Swapping residues in a minibinder for a Hyphomonas integron gene cassette protein

The target is an integron gene cassette protein from Hyphomonas: MANSIEYERNFAVFDADLPDDIVFSETGDISIPGGHALVQILASRLNAAGWQTNNPEQHEYYGWAFFVRQKQRKYWLLLQAGSSWLLICEPMGLFQKRAGFSSFLSALDRVLRATPIITKLSWHTRQDYEQGEVDRAKP

The starting binder: MSEFEKWLVKNLGLTEEEAEEIKEKARKLDRGAVLLELKDGRKITIYKIAKSSEDDDNMVLKVILRDRDGDDSITWFVHIKSDGSVSWYKDR

The two are predicted to dock like this:
């Protein structure tokens, strides 16, 4: 059976008005990806909204990730800075309930829209994002 | 050809014309994505996820290649460095 999450609009795409905090190594490689400041703001705002969050951690050289928990509901969030800022949310753990996921996405949407530096927020399926079809997104 | 264009030709099988078009569009990319349909029917989407504010030629690209049916995709993160060299990591 196909992964049921593939039809969810769990790819948030937006603009963010923050200084670039990327760090390059002496050899010119990315040492620390951009987005650290924003991911800390998002984790803090989700925590203030009643979700348990861990401290965000660097994900490879292209992003920042953290977990969000409430009771048995656990979600993994990945933030990627760039020409289109991207926040991916995926359900984790043993209980991947669709209704709970949609409710969390609605709560996440409210947190993002309440964040003043975030503008032009839209939500996409993975397929639409990978195809560059961002104009077909639902607000 | 730049090292990035060579990477596109060698690793993705693009024509030199396609690679040059992608390089120029990626260099100018500020918001959104570069979208291109290749001559063989595959599709490429590029997002810029990092660039140096001090050097326009130092950037990281997320390069997504989809087969013509759209069923599968392959993603690379490609770092174009100031000296023109490239390094890359295949995500899947």
């Amino acid at each position: 059976m196909a992964n049921s999450i593939e039809y969810e609009r769990n790819f948030a795409v937006f603009d963010a008005d923050l200084p670039d905090d990327i760090v390059f190594s002496e050899t010119g490689d990315i040492s620390i990806p951009g987005g650290h400041a924003l991911v800390q703001i998002l984790a803090s705002r989700l925590n203030a909204a009643g979700w348990q969050t861990n401290n965000p951690e660097q994900h490879e050289y292209y992003g920042w990730a953290f977990f969000v928990r409430q009771k048995q509901r656990k979600y993994w969030l990945l933030l990627q800075a760039g020409s289109s800022w991207l926040l991916i949310c995926e359900p984790m753990g043993l209980f991947q309930k669709r209704a709970g996921f949609s409710s969390f996405l609605s709560a996440l949407d409210r947190v993002l829209r309440a964040t003043p530096i975030i503008t032009k927020l839209s939500w996409h399926t993975r397929q639409d994002y990978e195809q560059g079809e961002v104009d077909r997104a639902k607000p | 050809m730049s090292e990035f264009e060579k990477w596109l030709v060698k690793n993705l099988g693009l024509t030199e014309e396609e690679a040059e078009e992608i390089k120029e569009k990626a260099r100018k990319l500020d918001r959104g994505a570069v979208l291109l349909e290749l001559k063989d029917g595959r599709k490429i989407t590029i997002y810029k996820i990092a660039k140096s504010s001090e050097d326009d030629d130092n950037m990281v690209l997320k390069v997504i290649l989809r087969d013509r049916d759209g069923d599968d995709s392959i993603t690379w993160f490609v770092h174009i460095k100031s000296d023109g060299s490239v390094s890359w990591y295949k995500d899947r």

Every structure and binding effect here is a computer prediction, not a measurement.

Problem. The template, meaning the best binder so far, is initially the starting one. Its K48 hydrogen-bonds through its backbone to target S83, and its H79 touches target F24, G28 and D29. Statement: swapping K to F at position 48 and H to D at position 79 would impair predicted recognition. True?

Solution. True, and severely. No reliable complex emerges. An acid beside target D29 may be repelled, though either swap could be responsible.

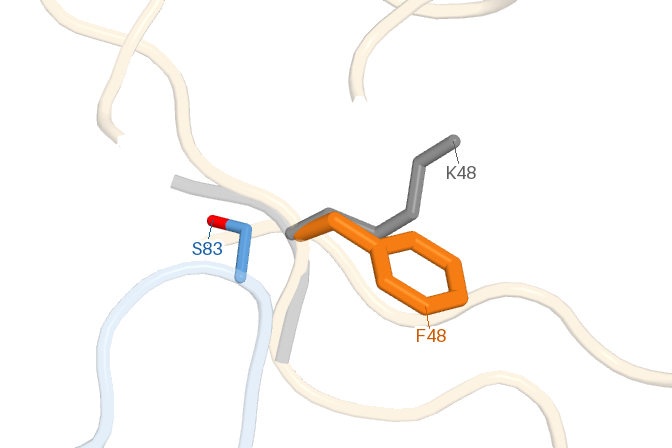
K to F at position 48 near target S83, overlaid on the template's pose, with old side chains gray, new ones orange and target residues blue. These views use one predicted model apiece and draw its polar contacts as dashes; only those that persist from model to model count as bonds in the text.

Problem. Binder R31 forms a salt bridge with target D15. Would R to Q at position 31, plus K to D at position 48 beside target S83, tighten or loosen the modelled grip?

Solution. Loosen it. Q31 finds no steady partner. D48 still bonds to target S83, but binder L29 and G32 lose that residue. The missing charge pair may contribute.

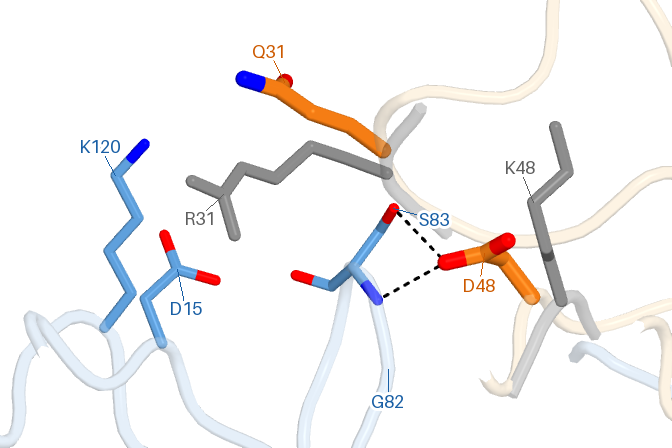
The swaps at positions 31 and 48, with target D15, G82, S83 and K120.

Problem. Binder F77 rests against target Y61 and Y62. Tell me if F to I at position 77, with R to N at position 31 opposite target D15, compromises predicted binding.

Solution. Yes, badly, leaving no dependable placement. Losing an aromatic ring and a salt bridge together may be too much.

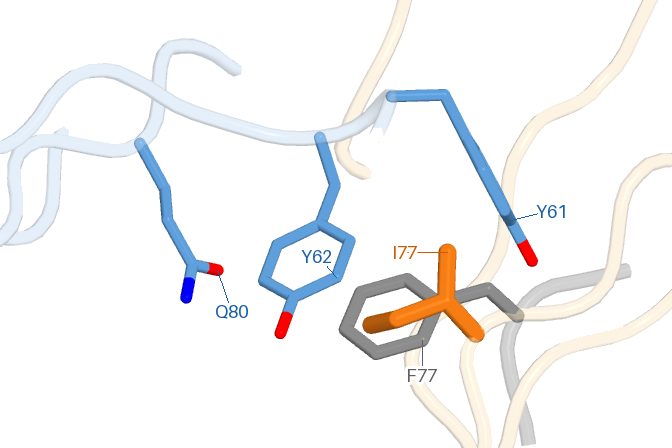
F to I at position 77, with target Y61, Y62 and Q80.

Problem. Binder K81 pairs with target D29. Is predicted binding enhanced by swapping K to S at position 81?

Solution. No, greatly diminished, and the binding mode becomes uncertain. Serine is short and uncharged, so the salt bridge it cannot make probably matters.

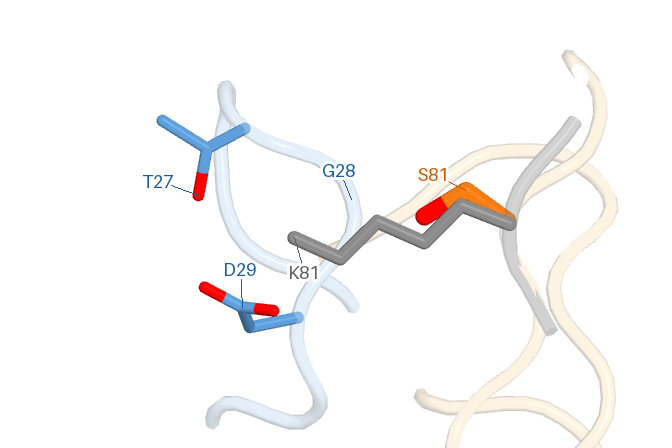
K to S at position 81, overlaid on the template's pose, with target T27, G28 and D29.

Problem. Binder G32 makes backbone hydrogen bonds to target S83 and S84, and binder T45 bonds to target E130's backbone. Statement: G to Y at position 32 and T to V at position 45 would impair predicted recognition. True?

Solution. True, greatly. Y32 instead leans on target H124 and V134, and V45, lacking a hydroxyl, merely touches target E130. New packing apparently cannot replace the lost bonds.

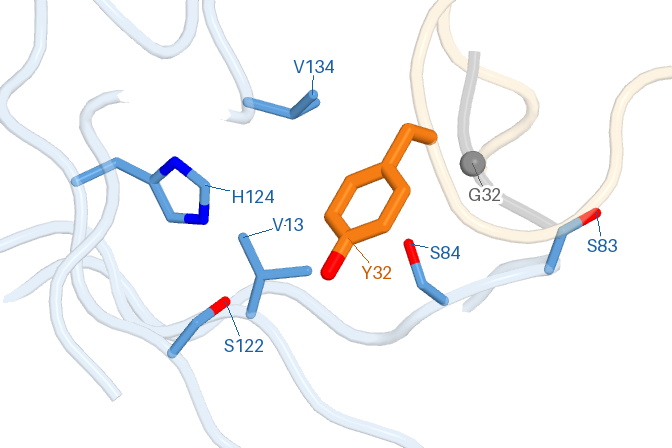
G to Y at position 32, with target S83, S84, H124 and V134.

Problem. Binder L29 lies against target S83. Would L to F at position 29, with K to E at position 81 opposite target D29, tighten or loosen the modelled grip?

Solution. Loosen it sharply, with no convincing complex. Charge reversal is a plausible cause, but the larger ring could also interfere.

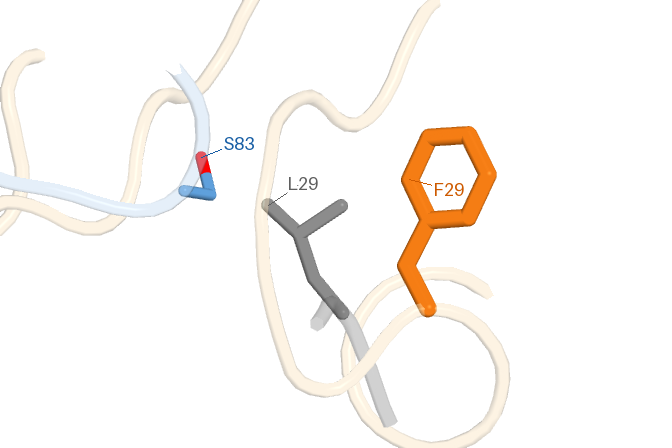
L to F at position 29, overlaid on the template's pose, with target S83.

Problem. Binder K62 grazes target Q80, L86 and Y129, while binder Y89 packs against target Y61. Tell me if K to S at position 62 and Y to F at position 89 compromise predicted binding.

Solution. Yes, binding is compromised. S62 makes no lasting contact, F89 shifts to target E60, and binder L29 and G32 release target S83. Either swap might unsettle the fit.

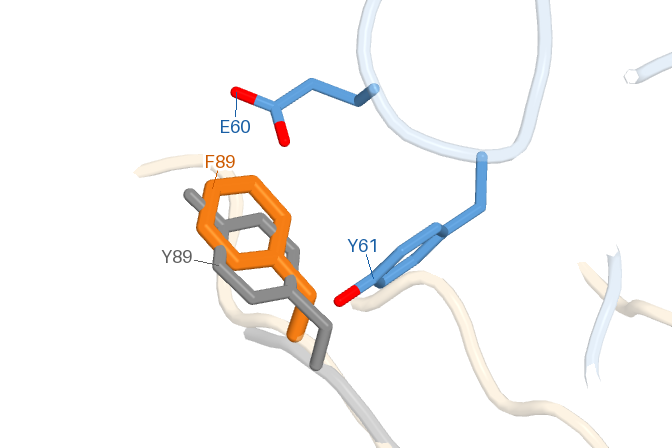
Y to F at position 89, with target E60 and Y61.

Problem. Binder D91 hydrogen-bonds to target Y62. Is predicted binding enhanced by swapping D to E at position 91?

Solution. No, essentially unaltered, so the template stays. The longer acid packs against target Y62 instead, suggesting that this hydrogen bond is dispensable.

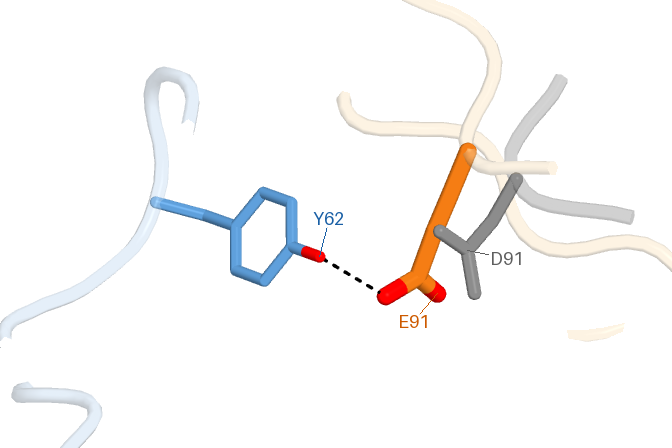
D to E at position 91, with target Y62.

Problem. Binder T45 bonds to the backbone of target E130, and binder H79 to that of target G28. Statement: T to G at position 45 and H to V at position 79 would impair predicted recognition. True?

Solution. True, drastically, and no trustworthy arrangement is found. Both side chains lose their hydrogen-bonding groups, and glycine may also destabilize its strand.

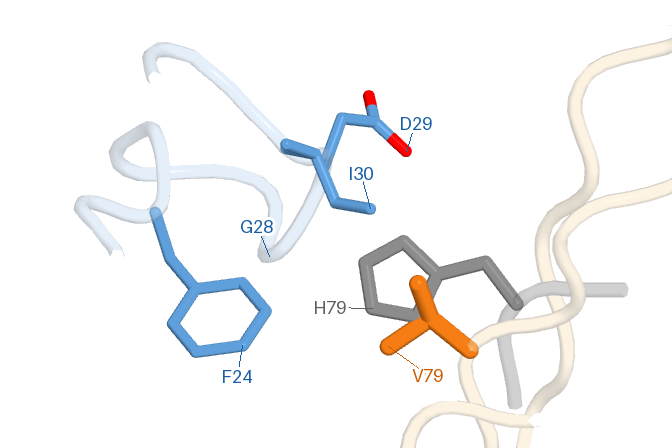
H to V at position 79, with target F24, G28, D29 and I30.

Problem. Binder V60 sits against target I30. Would V to D at position 60 tighten or loosen the modelled grip?

Solution. Loosen it greatly, leaving no credible fit. Burying a charge against a hydrophobic side chain is probably costly.

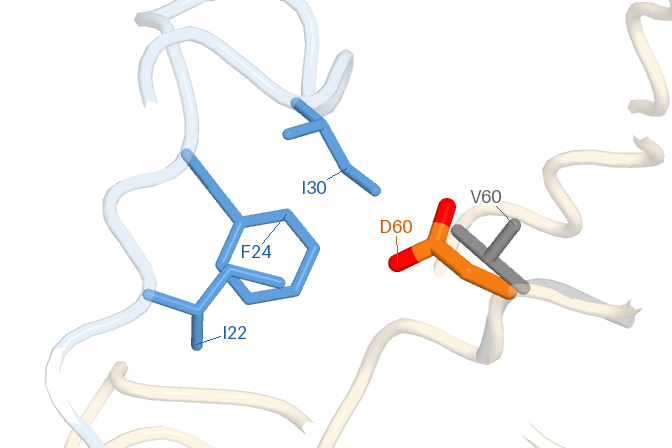
V to D at position 60, overlaid on the template's pose, with target I22, F24 and I30.

Problem. Tell me if K to E at position 81 alone, where the lysine pairs with target D29, compromises predicted binding.

Solution. Yes, severely, with no reliable complex even though binder L29 is retained. Together with the serine variant, this suggests that position 81 needs a positive charge.

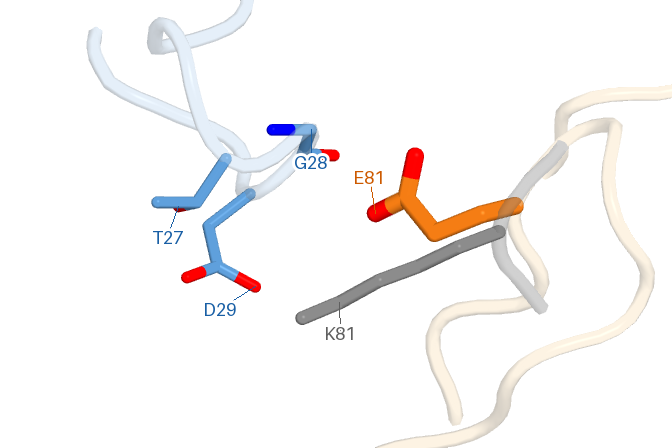
K to E at position 81, overlaid on the template's pose, with target T27, G28 and D29.

Problem. Is predicted binding enhanced by R to N at position 31 alone, where the arginine pairs with target D15?

Solution. No, diminished. N31 only brushes target S83 and S84, and neighbouring contacts with those serines fall away. The salt bridge may steady this binder loop.

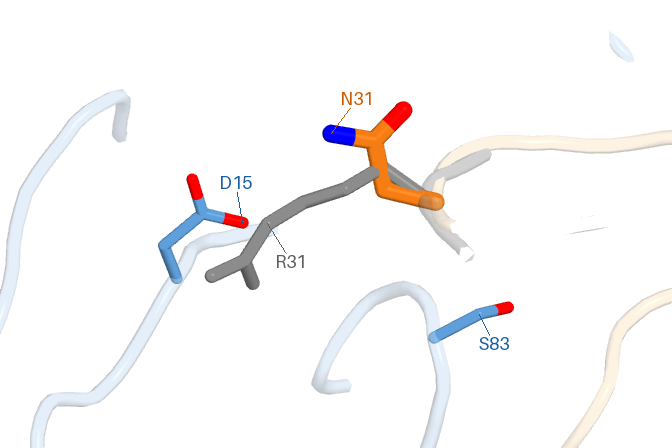
R to N at position 31, with target D15 and S83.

Problem. Binder G70 lies in a loop without steady target contact. Statement: G to F at position 70 would impair predicted recognition. True?

Solution. Not true; recognition would improve, and this variant becomes the template. F70 has no steady partner either, so its own contacts cannot explain the gain. The effect may be indirect: binder K43 now pairs with target E133, although binder R66 and F77 each lose a hydrogen bond.

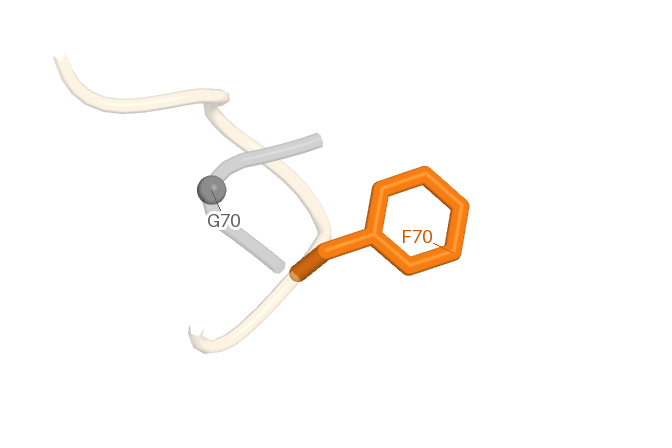
G to F at position 70, with no target residue close enough to draw.

Problem. In this template, H79 touches target F24, G28 and D29, and K81 touches target T27, G28 and D29. Would H to N at position 79 and K to R at position 81 tighten or loosen the modelled grip?

Solution. Tighten it, and both swaps join the template. N79 keeps the bond to target G28's backbone and adds one to target D29, while R81 preserves the salt bridge. Neutral and positive donors probably suit this acidic loop, though their shares cannot be separated.

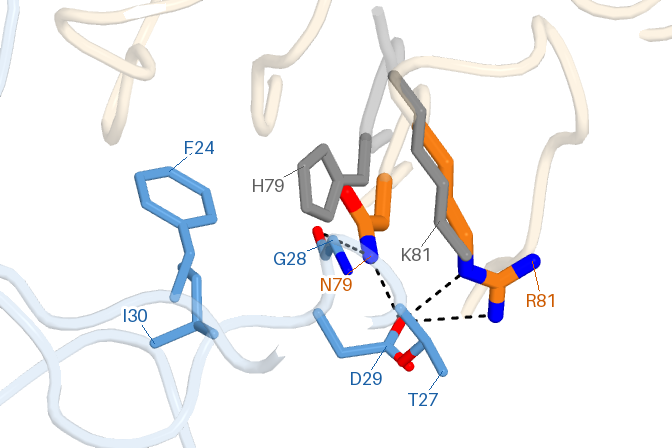
The swaps at positions 79 and 81, with target F24, T27, G28, D29 and I30.

Problem. Binder L35 skims target Q131 and G132, and binder S52 touches target F24. Tell me if L to I at position 35 and S to N at position 52 compromise predicted binding.

Solution. They don't; they strengthen it, and both enter the template. I35 settles against target G132, N52 stays on target F24, and binder K43 gains a bond to target Q131's backbone. Snugger packing may help, but neither swap is tested alone.

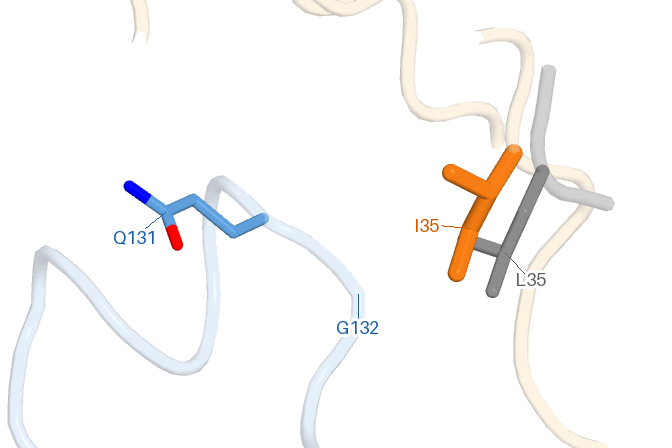
L to I at position 35, with target Q131 and G132.

Problem. The template's G32 bonds through its backbone to target S84, and its F77 lies on target Y62. Is predicted binding enhanced by G to Q at position 32 with F to I at position 77?

Solution. No, much diminished, with no dependable placement. Glutamine may crowd the loop, or isoleucine may cover the tyrosine poorly.

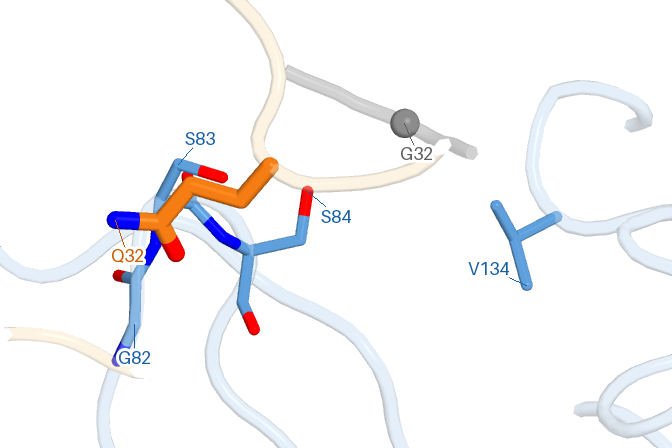
G to Q at position 32, overlaid on the template's pose, with target G82, S83, S84 and V134.

Problem. Binder R66 pairs with target E130, touches target Q127 and lies near the like-charged target R126. Statement: R to M at position 66, with F to M at position 77 beside target Y62, would impair predicted recognition. True?

Solution. True, severely, and no convincing complex remains. Losing the salt bridge and the ring probably outweighs any relief from repulsion.

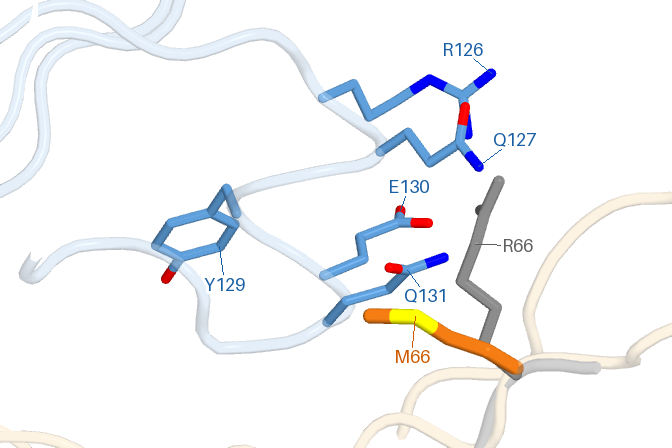
R to M at position 66, overlaid on the template's pose, with target R126, Q127, Y129, E130 and Q131.

The best design, predicted to bind far better than the start, carries I35, N52, F70, N79 and R81: MSEFEKWLVKNLGLTEEEAEEIKEKARKLDRGAVILELKDGRKITIYKIAKNSEDDDNMVLKVILRDRDFDDSITWFVNIRSDGSVSWYKDR

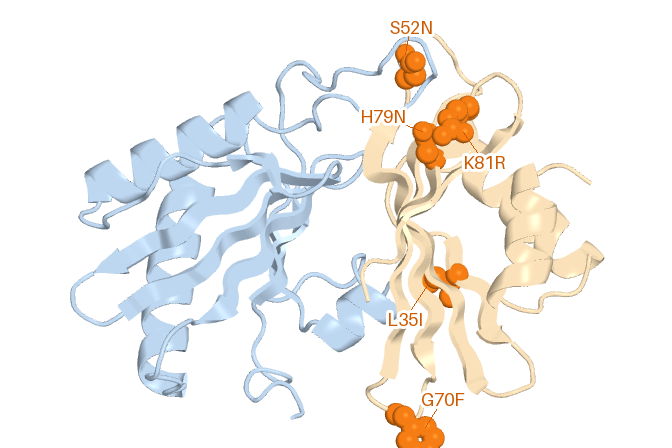
The final complex, with the target pale blue, the binder pale orange and changed side chains as orange spheres.

The predictions favor positive side chains facing the target's acids: binder position 81 at D29 and position 31 at D15 most clearly, with 66 at E130 and 43 at E133 also paired. They favor a hydrophobic residue at binder position 60 against target I30, and phenylalanine at 70 for reasons that remain unclear.

Evidence from paired swaps is less certain. It favors binder asparagine at 79 beside target G28 and D29, an aromatic ring at 77 on target Y62, glycine at 32 beside target S84, threonine at 45 by target E130, and isoleucine at 35 with asparagine at 52. The predictions argue against an acid facing target D29 or I30, short neutral replacements for the binder's salt-bridging residues, and bulk at position 32.